# A nanobody against a Pedobacter HPt domain

The target is an HPt domain-containing protein from Pedobacter, and the sequence used may be just one domain of it. The site is almost entirely helical, mixing aliphatic and aromatic side chains with several acidic ones.

Target sequence: MPQPNSYTAPEYEYIDLSYIETLSNGDLAFEKEIVEIFIDQILEDLHLLNTNFNEGNFNQLKQSAHYMLPSISILGLENKLKTELEALDTLDAPYKILKKHVHTITMVCQKARKEAISLVHTL

Starting nanobody: QLQLVESGGGLVQAGGSLRLSCTASGSAILMGWFRQGPGKEREFVAVINTRSGSTYYVDSVKGRFTISRDNAKNTLYLQMNSLKSEDTAVYYCAALPYSLNPEMYWGKGTRVTVSS

Predicted complex (target, then binder):
Amino acid sequence: MPQPNSYTAPEYEYIDLSYIETLSNGDLAFEKEIVEIFIDQILEDLHLLNTNFNEGNFNQLKQSAHYMLPSISILGLENKLKTELEALDTLDAPYKILKKHVHTITMVCQKARKEAISLVHTL
Amino acid sequence: QLQLVESGGGLVQAGGSLRLSCTASGSAILMGWFRQGPGKEREFVAVINTRSGSTYYVDSVKGRFTISRDNAKNTLYLQMNSLKSEDTAVYYCAALPYSLNPEMYWGKGTRVTVSS
Repeated sequence: MPQPNSYTAPEYEYIDLSYIETLSNGDLAFEKEIVEIFIDQILEDLHLLNTNFNEGNFNQLKQSAHYMLPSISILGLENKLKTELEALDTLDAPYKILKKHVHTITMVCQKARKEAISLVHTL
Repeated sequence: QLQLVESGGGLVQAGGSLRLSCTASGSAILMGWFRQGPGKEREFVAVINTRSGSTYYVDSVKGRFTISRDNAKNTLYLQMNSLKSEDTAVYYCAALPYSLNPEMYWGKGTRVTVSS
């Protein structure tokens, strides 16, 4: 049987609501507000991350990666992005690998953001 | 280890005002207020994104409560106007810090009692 792959089902491909549900203790108004905050925040985080990478501001890139961690955790993305974020947090990789990590973070977060937008419409 | 200290609670007549404060020992991306009324579960009141300044409120307090933050003092405020008996609760400051494995941190709470 093929598995459904749909944002409108409780089985999202990227986001995991376990952390939000633990925080909210079933308060849907809180869940909606928190998810809405992180929909906007992750977009700003990605802009800053990519700007600092493209401009060669590697100390600021490290800070940008650090600032993304609450958004990543709220959306349950830490397991998908742990390696990438740790590499940026420590600057412990060659430039070519850091470039790949920035790309992966961007792609995963953009897809997660689309799923989070769909989630908000069902709350 | 993020520590949060609330103050400003007290007894107030219905229709009155109070201002709650919460001083944080470190940086957070998200700060907010929750409350727990007698015999009730803790509920969300208001939250602020500390980087953008965006704010969100539970419907029952919109237009009456204002959340704000003084970044220089690392202090969160909740201005509570037009208080109702239903606002009686212990109010908790909460914050989500910057970390690889973040968890929400909570203050010990400050009691607000609204008398009719």

Every structure and binding effect described here is inferred by computation, and none has been measured. Numbering runs sequentially along each chain, with no antibody scheme. Target residues are always labelled as such, and all others belong to the nanobody, whose binding loops are CDR1, CDR2 and CDR3. Each design is made from and compared with the baseline, the best design up to that point.

## The loops around target Y67 and L69

The first design swaps R to F at position 51 in CDR2 and L to I at position 96 in CDR3. R51 forms a salt bridge with target D45 and rests against target Q41 and Y67, while L96 touches target Y19 and I74. The predicted effect is negative. The model cannot place this nanobody reliably. Losing the charge pair is a plausible cause, but so is the different branching of isoleucine.

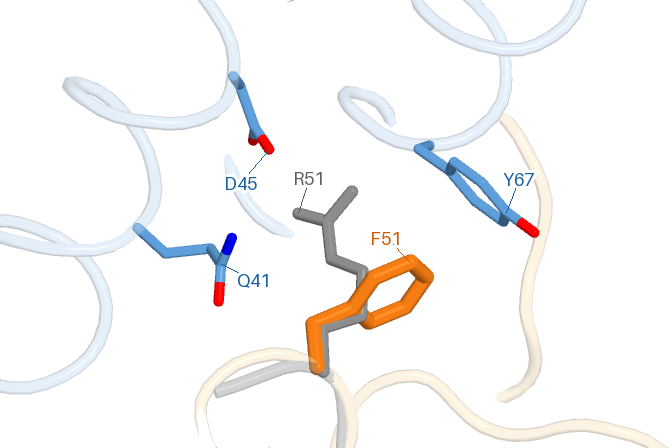
R to F at position 51, overlaid on the baseline pose, with the old side chain gray, the new one orange, and target Q41, D45 and Y67 blue. Throughout, dashed lines are the polar contacts of just the one model drawn; the text counts only contacts that most of the models share.

In CDR3, a swap of S to V at position 99 replaces a serine that only grazes target L69. It is predicted to be tolerated, with no real gain, so the starting design remains the baseline. Valine grazes the same residue, which suggests that its added nonpolar surface finds little to cover.

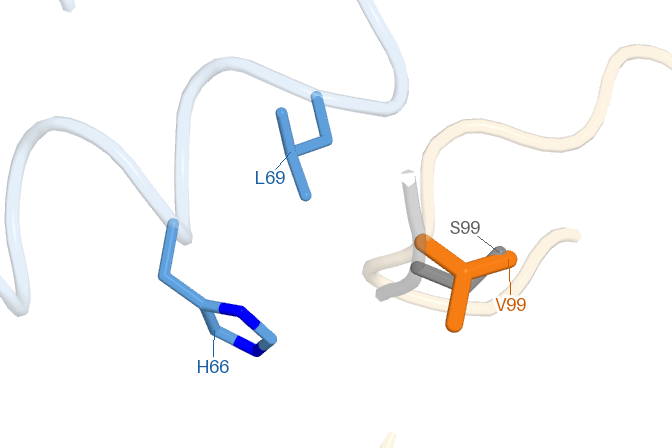
S to V at position 99, with target H66 and L69.

Another design combines S to W at position 99 with L to Y at position 100. The serine brushes target L69, and the leucine lies against it. By the model, this nanobody is less likely to bind. No dependable pose emerges. Two aromatic rings may be too bulky for this stretch of loop, though either swap alone could be responsible.

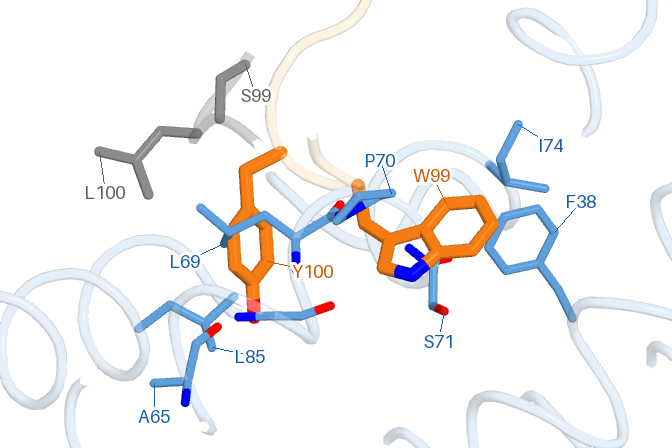
S to W at position 99 and L to Y at position 100, overlaid on the baseline pose near target residues including Y67, L69 and P70.

## CDR3 and the surface at target L23

Next, S to K at position 99 accompanies M to L at position 104, toward the end of CDR3. S99 has only its faint contact with target L69, while M104 leans on target L23. The pair is predicted to be highly advantageous, and both swaps enter the baseline.

L104 keeps the contact with target L23, and K99 merely skims target L69, P70 and S73. Elsewhere, L96 reaches target L23 and L100 reaches target I72 and E78, while R51 leaves target Q41 and P102 leaves target S73. Leucine, less flexible than methionine, may seat the loop better, but this design cannot divide the credit between the swaps.

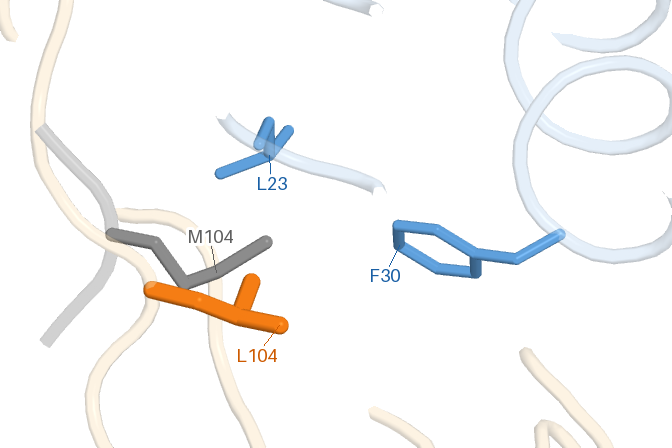
M to L at position 104, with target L23 and F30.

A swap of L to T at position 104 puts a smaller, polar residue in place of the leucine touching target L23 and F30. It is expected to reduce affinity sharply. Threonine still meets target L23 and hydrogen-bonds to target Y19, but the nanobody shifts. F34 gains target L23 and R51 bonds to the backbone of target Y67, while I29 and L30 lose target F38 and N101 loses target Y19. The new hydrogen bonds apparently cannot replace leucine's nonpolar fit.

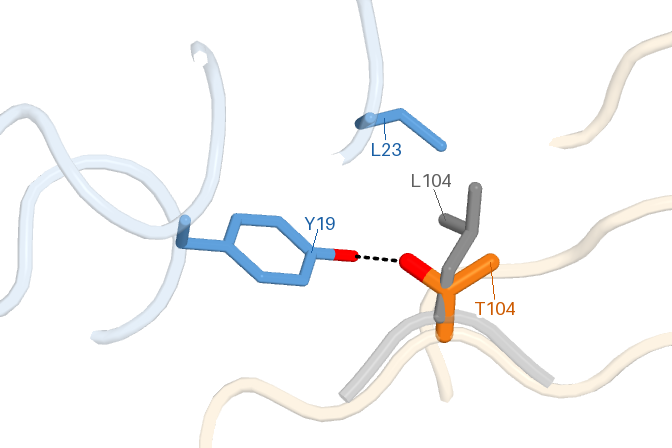
L to T at position 104, with target Y19 and L23 and the baseline overlaid on the new pose.

## From target H66 to target E78

One design makes two aromatic swaps, R to Y at position 51 and Y to F at position 98. R51 lies against target Y67, and Y98 against target H66, Y67 and P70. The predicted effect is strongly negative, and the model finds no convincing complex. Both designs that remove R51 fare poorly, which hints that a positive charge suits the area near target D45. Neither isolates that swap, however, and the lost hydroxyl of Y98 may also matter.

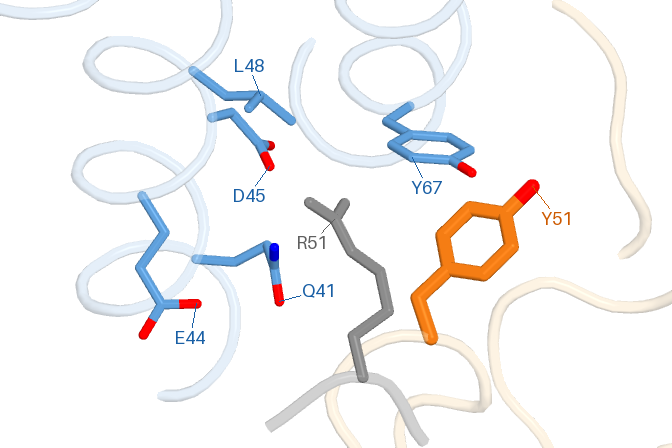
R to Y at position 51, with target Q41, E44, D45, L48 and Y67.

The swap of L to S at position 100 shortens a side chain that touches target L69, I72 and E78. This is predicted to be very damaging. Serine holds no lasting contact, Y98 loses target H66, and N101 loses both target Y19 and its hydrogen bond to target E78. The leucine probably acts as a hydrophobic anchor that positions its neighbours.

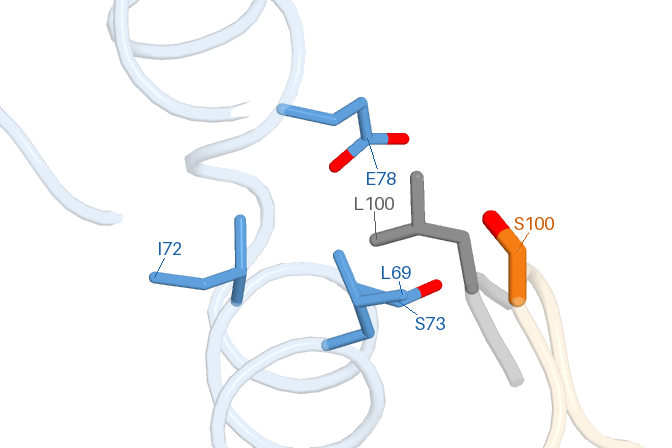
L to S at position 100, with target L69, I72, S73 and E78.

Beside it, K to V at position 99 replaces the lysine that skims target L69, P70 and S73. The model makes this design far less likely to bind. Valine skims the same residues, so direct contacts do not explain the result. Further off, L96 trades target L23 for target I74, and N101 loses target Y19 and a hydrogen bond to target S73. Since valine and serine perform alike in the starting design, lysine seems to contribute something of its own, perhaps through loop shape or attraction to an acidic target.

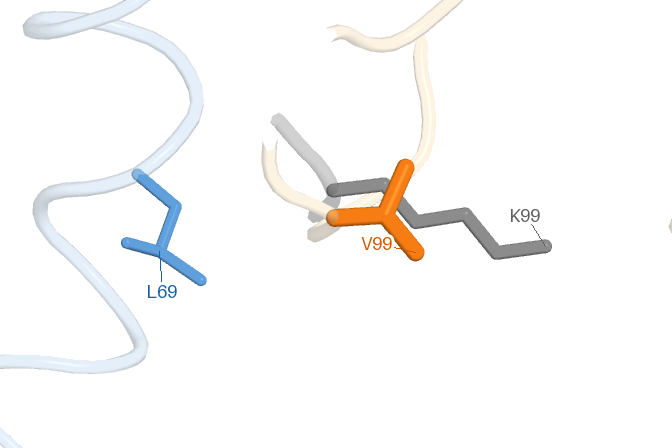
K to V at position 99, with target L69.

Further along CDR3 comes N to K at position 101. The asparagine touches target Y19, hydrogen-bonds to target S73 and E78, and has a backbone hydrogen bond with target S73. The swap is expected to enhance affinity and joins the baseline.

Lysine keeps the backbone bond, lies along target Y19, S73 and E78, and forms a salt bridge with that glutamate. F44 also gains target A29. The charge pair likely outweighs the contacts given up, those of L100 with target I72 and E78 and the packing of P102 against target Y19.

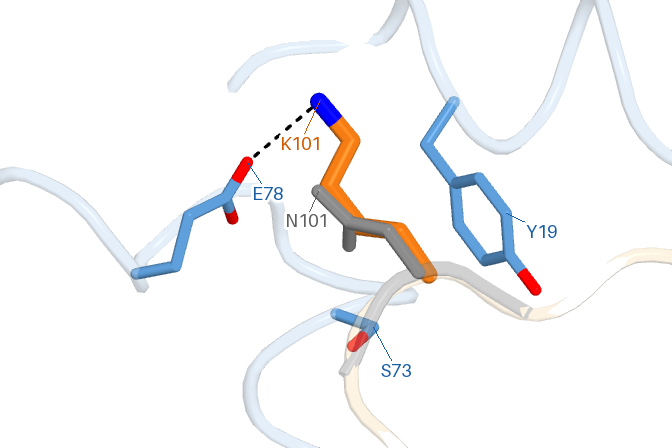
N to K at position 101, with target Y19, S73 and E78.

With K101 in place, a design pairs L to S at position 100 with E to F at position 103. L100 now rests on target L69, and E103 scarcely reaches target L23. The combination is predicted to be severely damaging, and its pose is unresolved. The earlier result for serine suggests that losing the leucine is explanation enough, leaving the effect of F103 unknown.

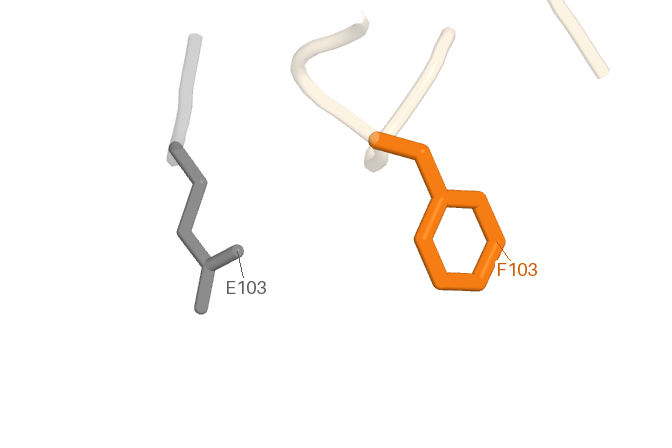
E to F at position 103, overlaid on the baseline pose, with no target residue near enough to draw.

## The helix bearing target I37 and its neighbours

Two basic residues arrive with Y to K at position 56, at the edge of CDR2, and E to R at position 103. Y56 lies across target E33 and I37, while E103 brushes target L23. The predicted effect is negative. K56 keeps those contacts and adds a salt bridge to target E36, R103 grazes target Y19 and L23, and K101 stops packing against target S73. A new salt bridge may not repay the loss of a ring, although the two swaps cannot be separated.

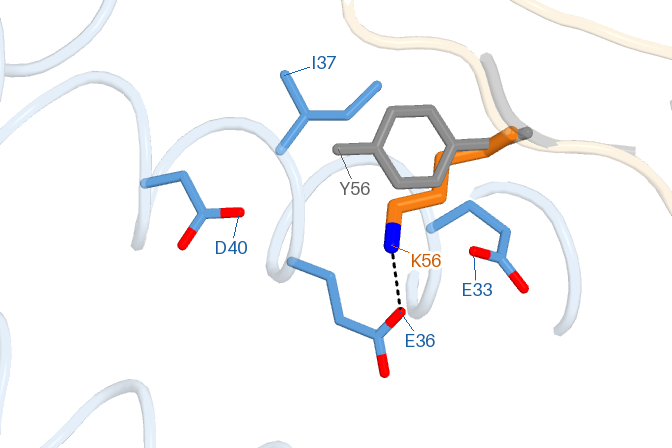
Y to K at position 56, with target E33, E36, I37 and D40.

The same tyrosine, over target E33 and I37, changes alone in Y to M at position 56. This swap is expected to reduce affinity. Methionine touches both residues and L30 gains target I34, so the contacts offer no clear explanation. A flexible chain may simply pay more to stay in place than a rigid ring does.

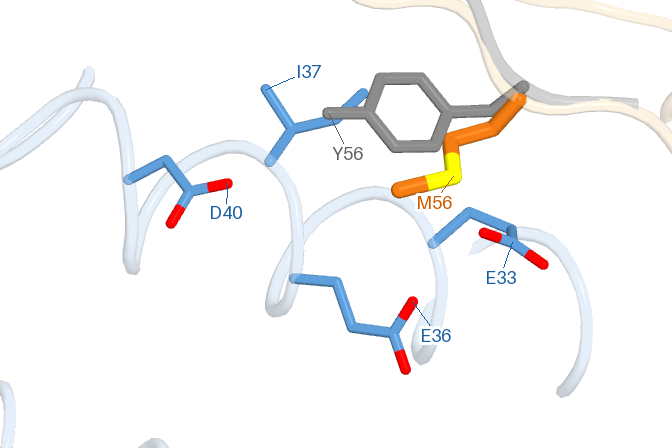
Y to M at position 56, with target E33, E36, I37 and D40.

Back in CDR3, L to K at position 96 replaces a leucine resting on target L23. Binding becomes much less likely, by the model, which gives no trustworthy pose. The probable reason is that a charged amine must shed water to enter these largely nonpolar surroundings and gains little in return.

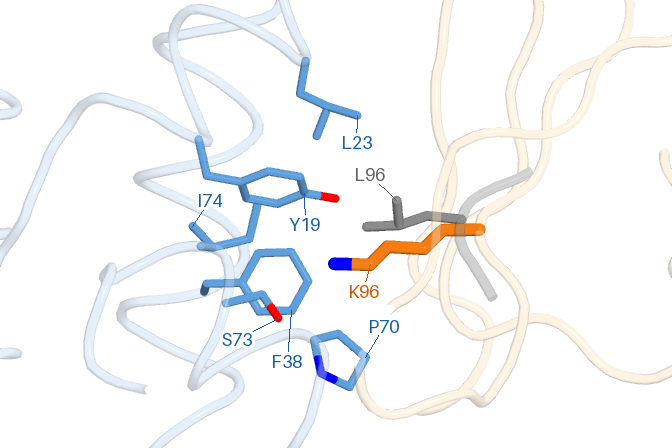
L to K at position 96, overlaid on the baseline pose near target residues including Y19, L23 and I74.

A swap of Y to I at position 56 exchanges the ring on target E33 and I37 for a branched aliphatic group. It is predicted to be tolerated but about neutral, and the baseline keeps Y56. Isoleucine retains both contacts and adds target F30 and I34, while V47 gains target F30 and N49 gains target I37. Against that, L30 loses target I37, and F44 loses target A29 and its backbone bond with target D27. The gains and losses appear to cancel.

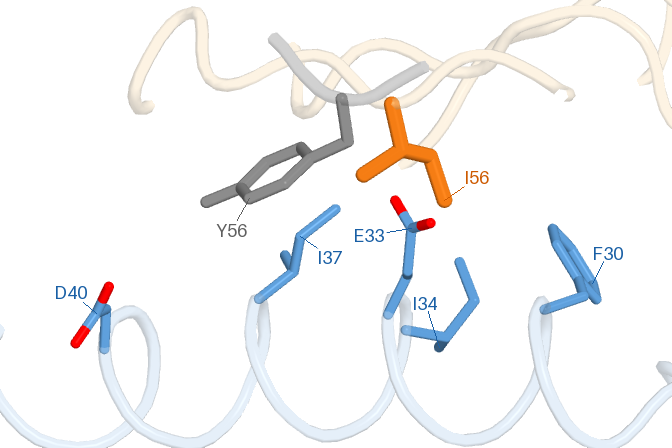
Y to I at position 56, with target F30, E33, I34, I37 and D40.

CDR1 and CDR3 change together with L to W at position 30 and P to L at position 102. L30 sits against target I37 and F38, and P102 makes a backbone hydrogen bond to target Y19. The swaps are expected to reduce affinity greatly. With no reliable pose, the cause is uncertain: tryptophan may crowd the helix, or CDR3 may need the stiffness of proline.

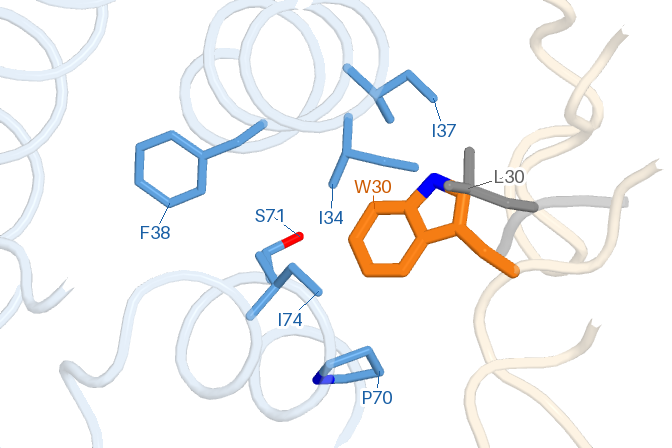
L to W at position 30, near target residues including I34, I37 and F38.

The swap of L to K at position 104 alters the residue covering target L23 and F30. Its predicted effect is strongly negative, and the nanobody has no well-defined placement. Together with the threonine result, this suggests that the patch favors a sizeable hydrophobic partner over a polar or charged one.

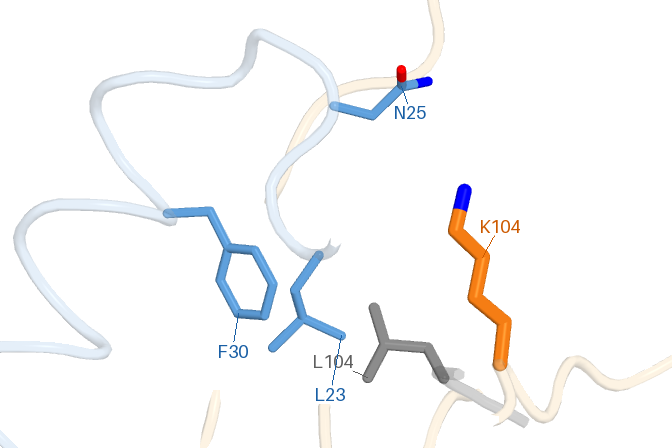
L to K at position 104, overlaid on the baseline pose, with target L23, N25 and F30.

In CDR1, I to F at position 29 enlarges a side chain that touches target F38, Q41 and P70. The swap is predicted to be advantageous and is kept. Phenylalanine meets target I37, Q41 and P70. Y56 gains a hydrogen bond to target D40 and P102 again lies against target Y19, while L30 leaves target F38 and K101 no longer packs against target S73. The broad ring plausibly fills the space between the two helices more fully.

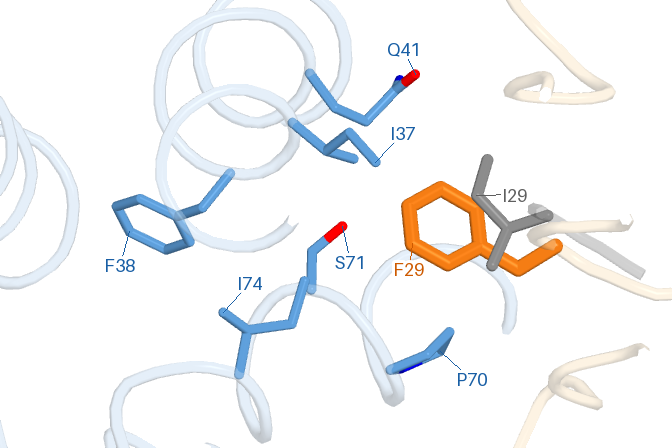
I to F at position 29, near target residues including I37, F38, Q41 and P70.

## The interface as a whole

The best design carries I to F at position 29, S to K at position 99, N to K at position 101 and M to L at position 104. By the model, it is far more likely to bind than the starting nanobody, and its interface is predicted with confidence.

Final nanobody: QLQLVESGGGLVQAGGSLRLSCTASGSAFLMGWFRQGPGKEREFVAVINTRSGSTYYVDSVKGRFTISRDNAKNTLYLQMNSLKSEDTAVYYCAALPYKLKPELYWGKGTRVTVSS

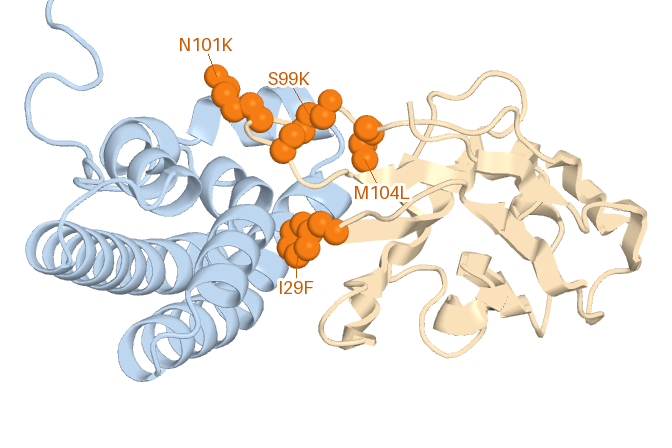
The whole complex, with the target pale blue, the nanobody pale orange and the side chains that differ from the start as orange spheres.

The predictions favor a binder that covers the nonpolar faces of these helices with well-fitted hydrophobic side chains. F29 and L30 meet target I37, L96 and L104 meet target L23, and L100 meets target L69. Y98 spans target H66, Y67 and P70, P102 holds target Y19, and the framework residues F34 and F44 cover target F30. At position 56, tyrosine or isoleucine is preferred to a flexible, unbranched chain.

Positive charge is favored at particular places. K101 pairs with target E78, and R51, never changed alone, pairs with target D45. K99 is favored despite having little direct contact.

The predictions argue against lysine at 96 or 104 and against small polar residues at 100 or 104. Less certainly, since these swaps come in pairs, they also discourage large aromatics at 30, 51, 99 and 100. An extra hydrogen bond or salt bridge appears to be a poor trade when it costs a well-fitted hydrophobic side chain.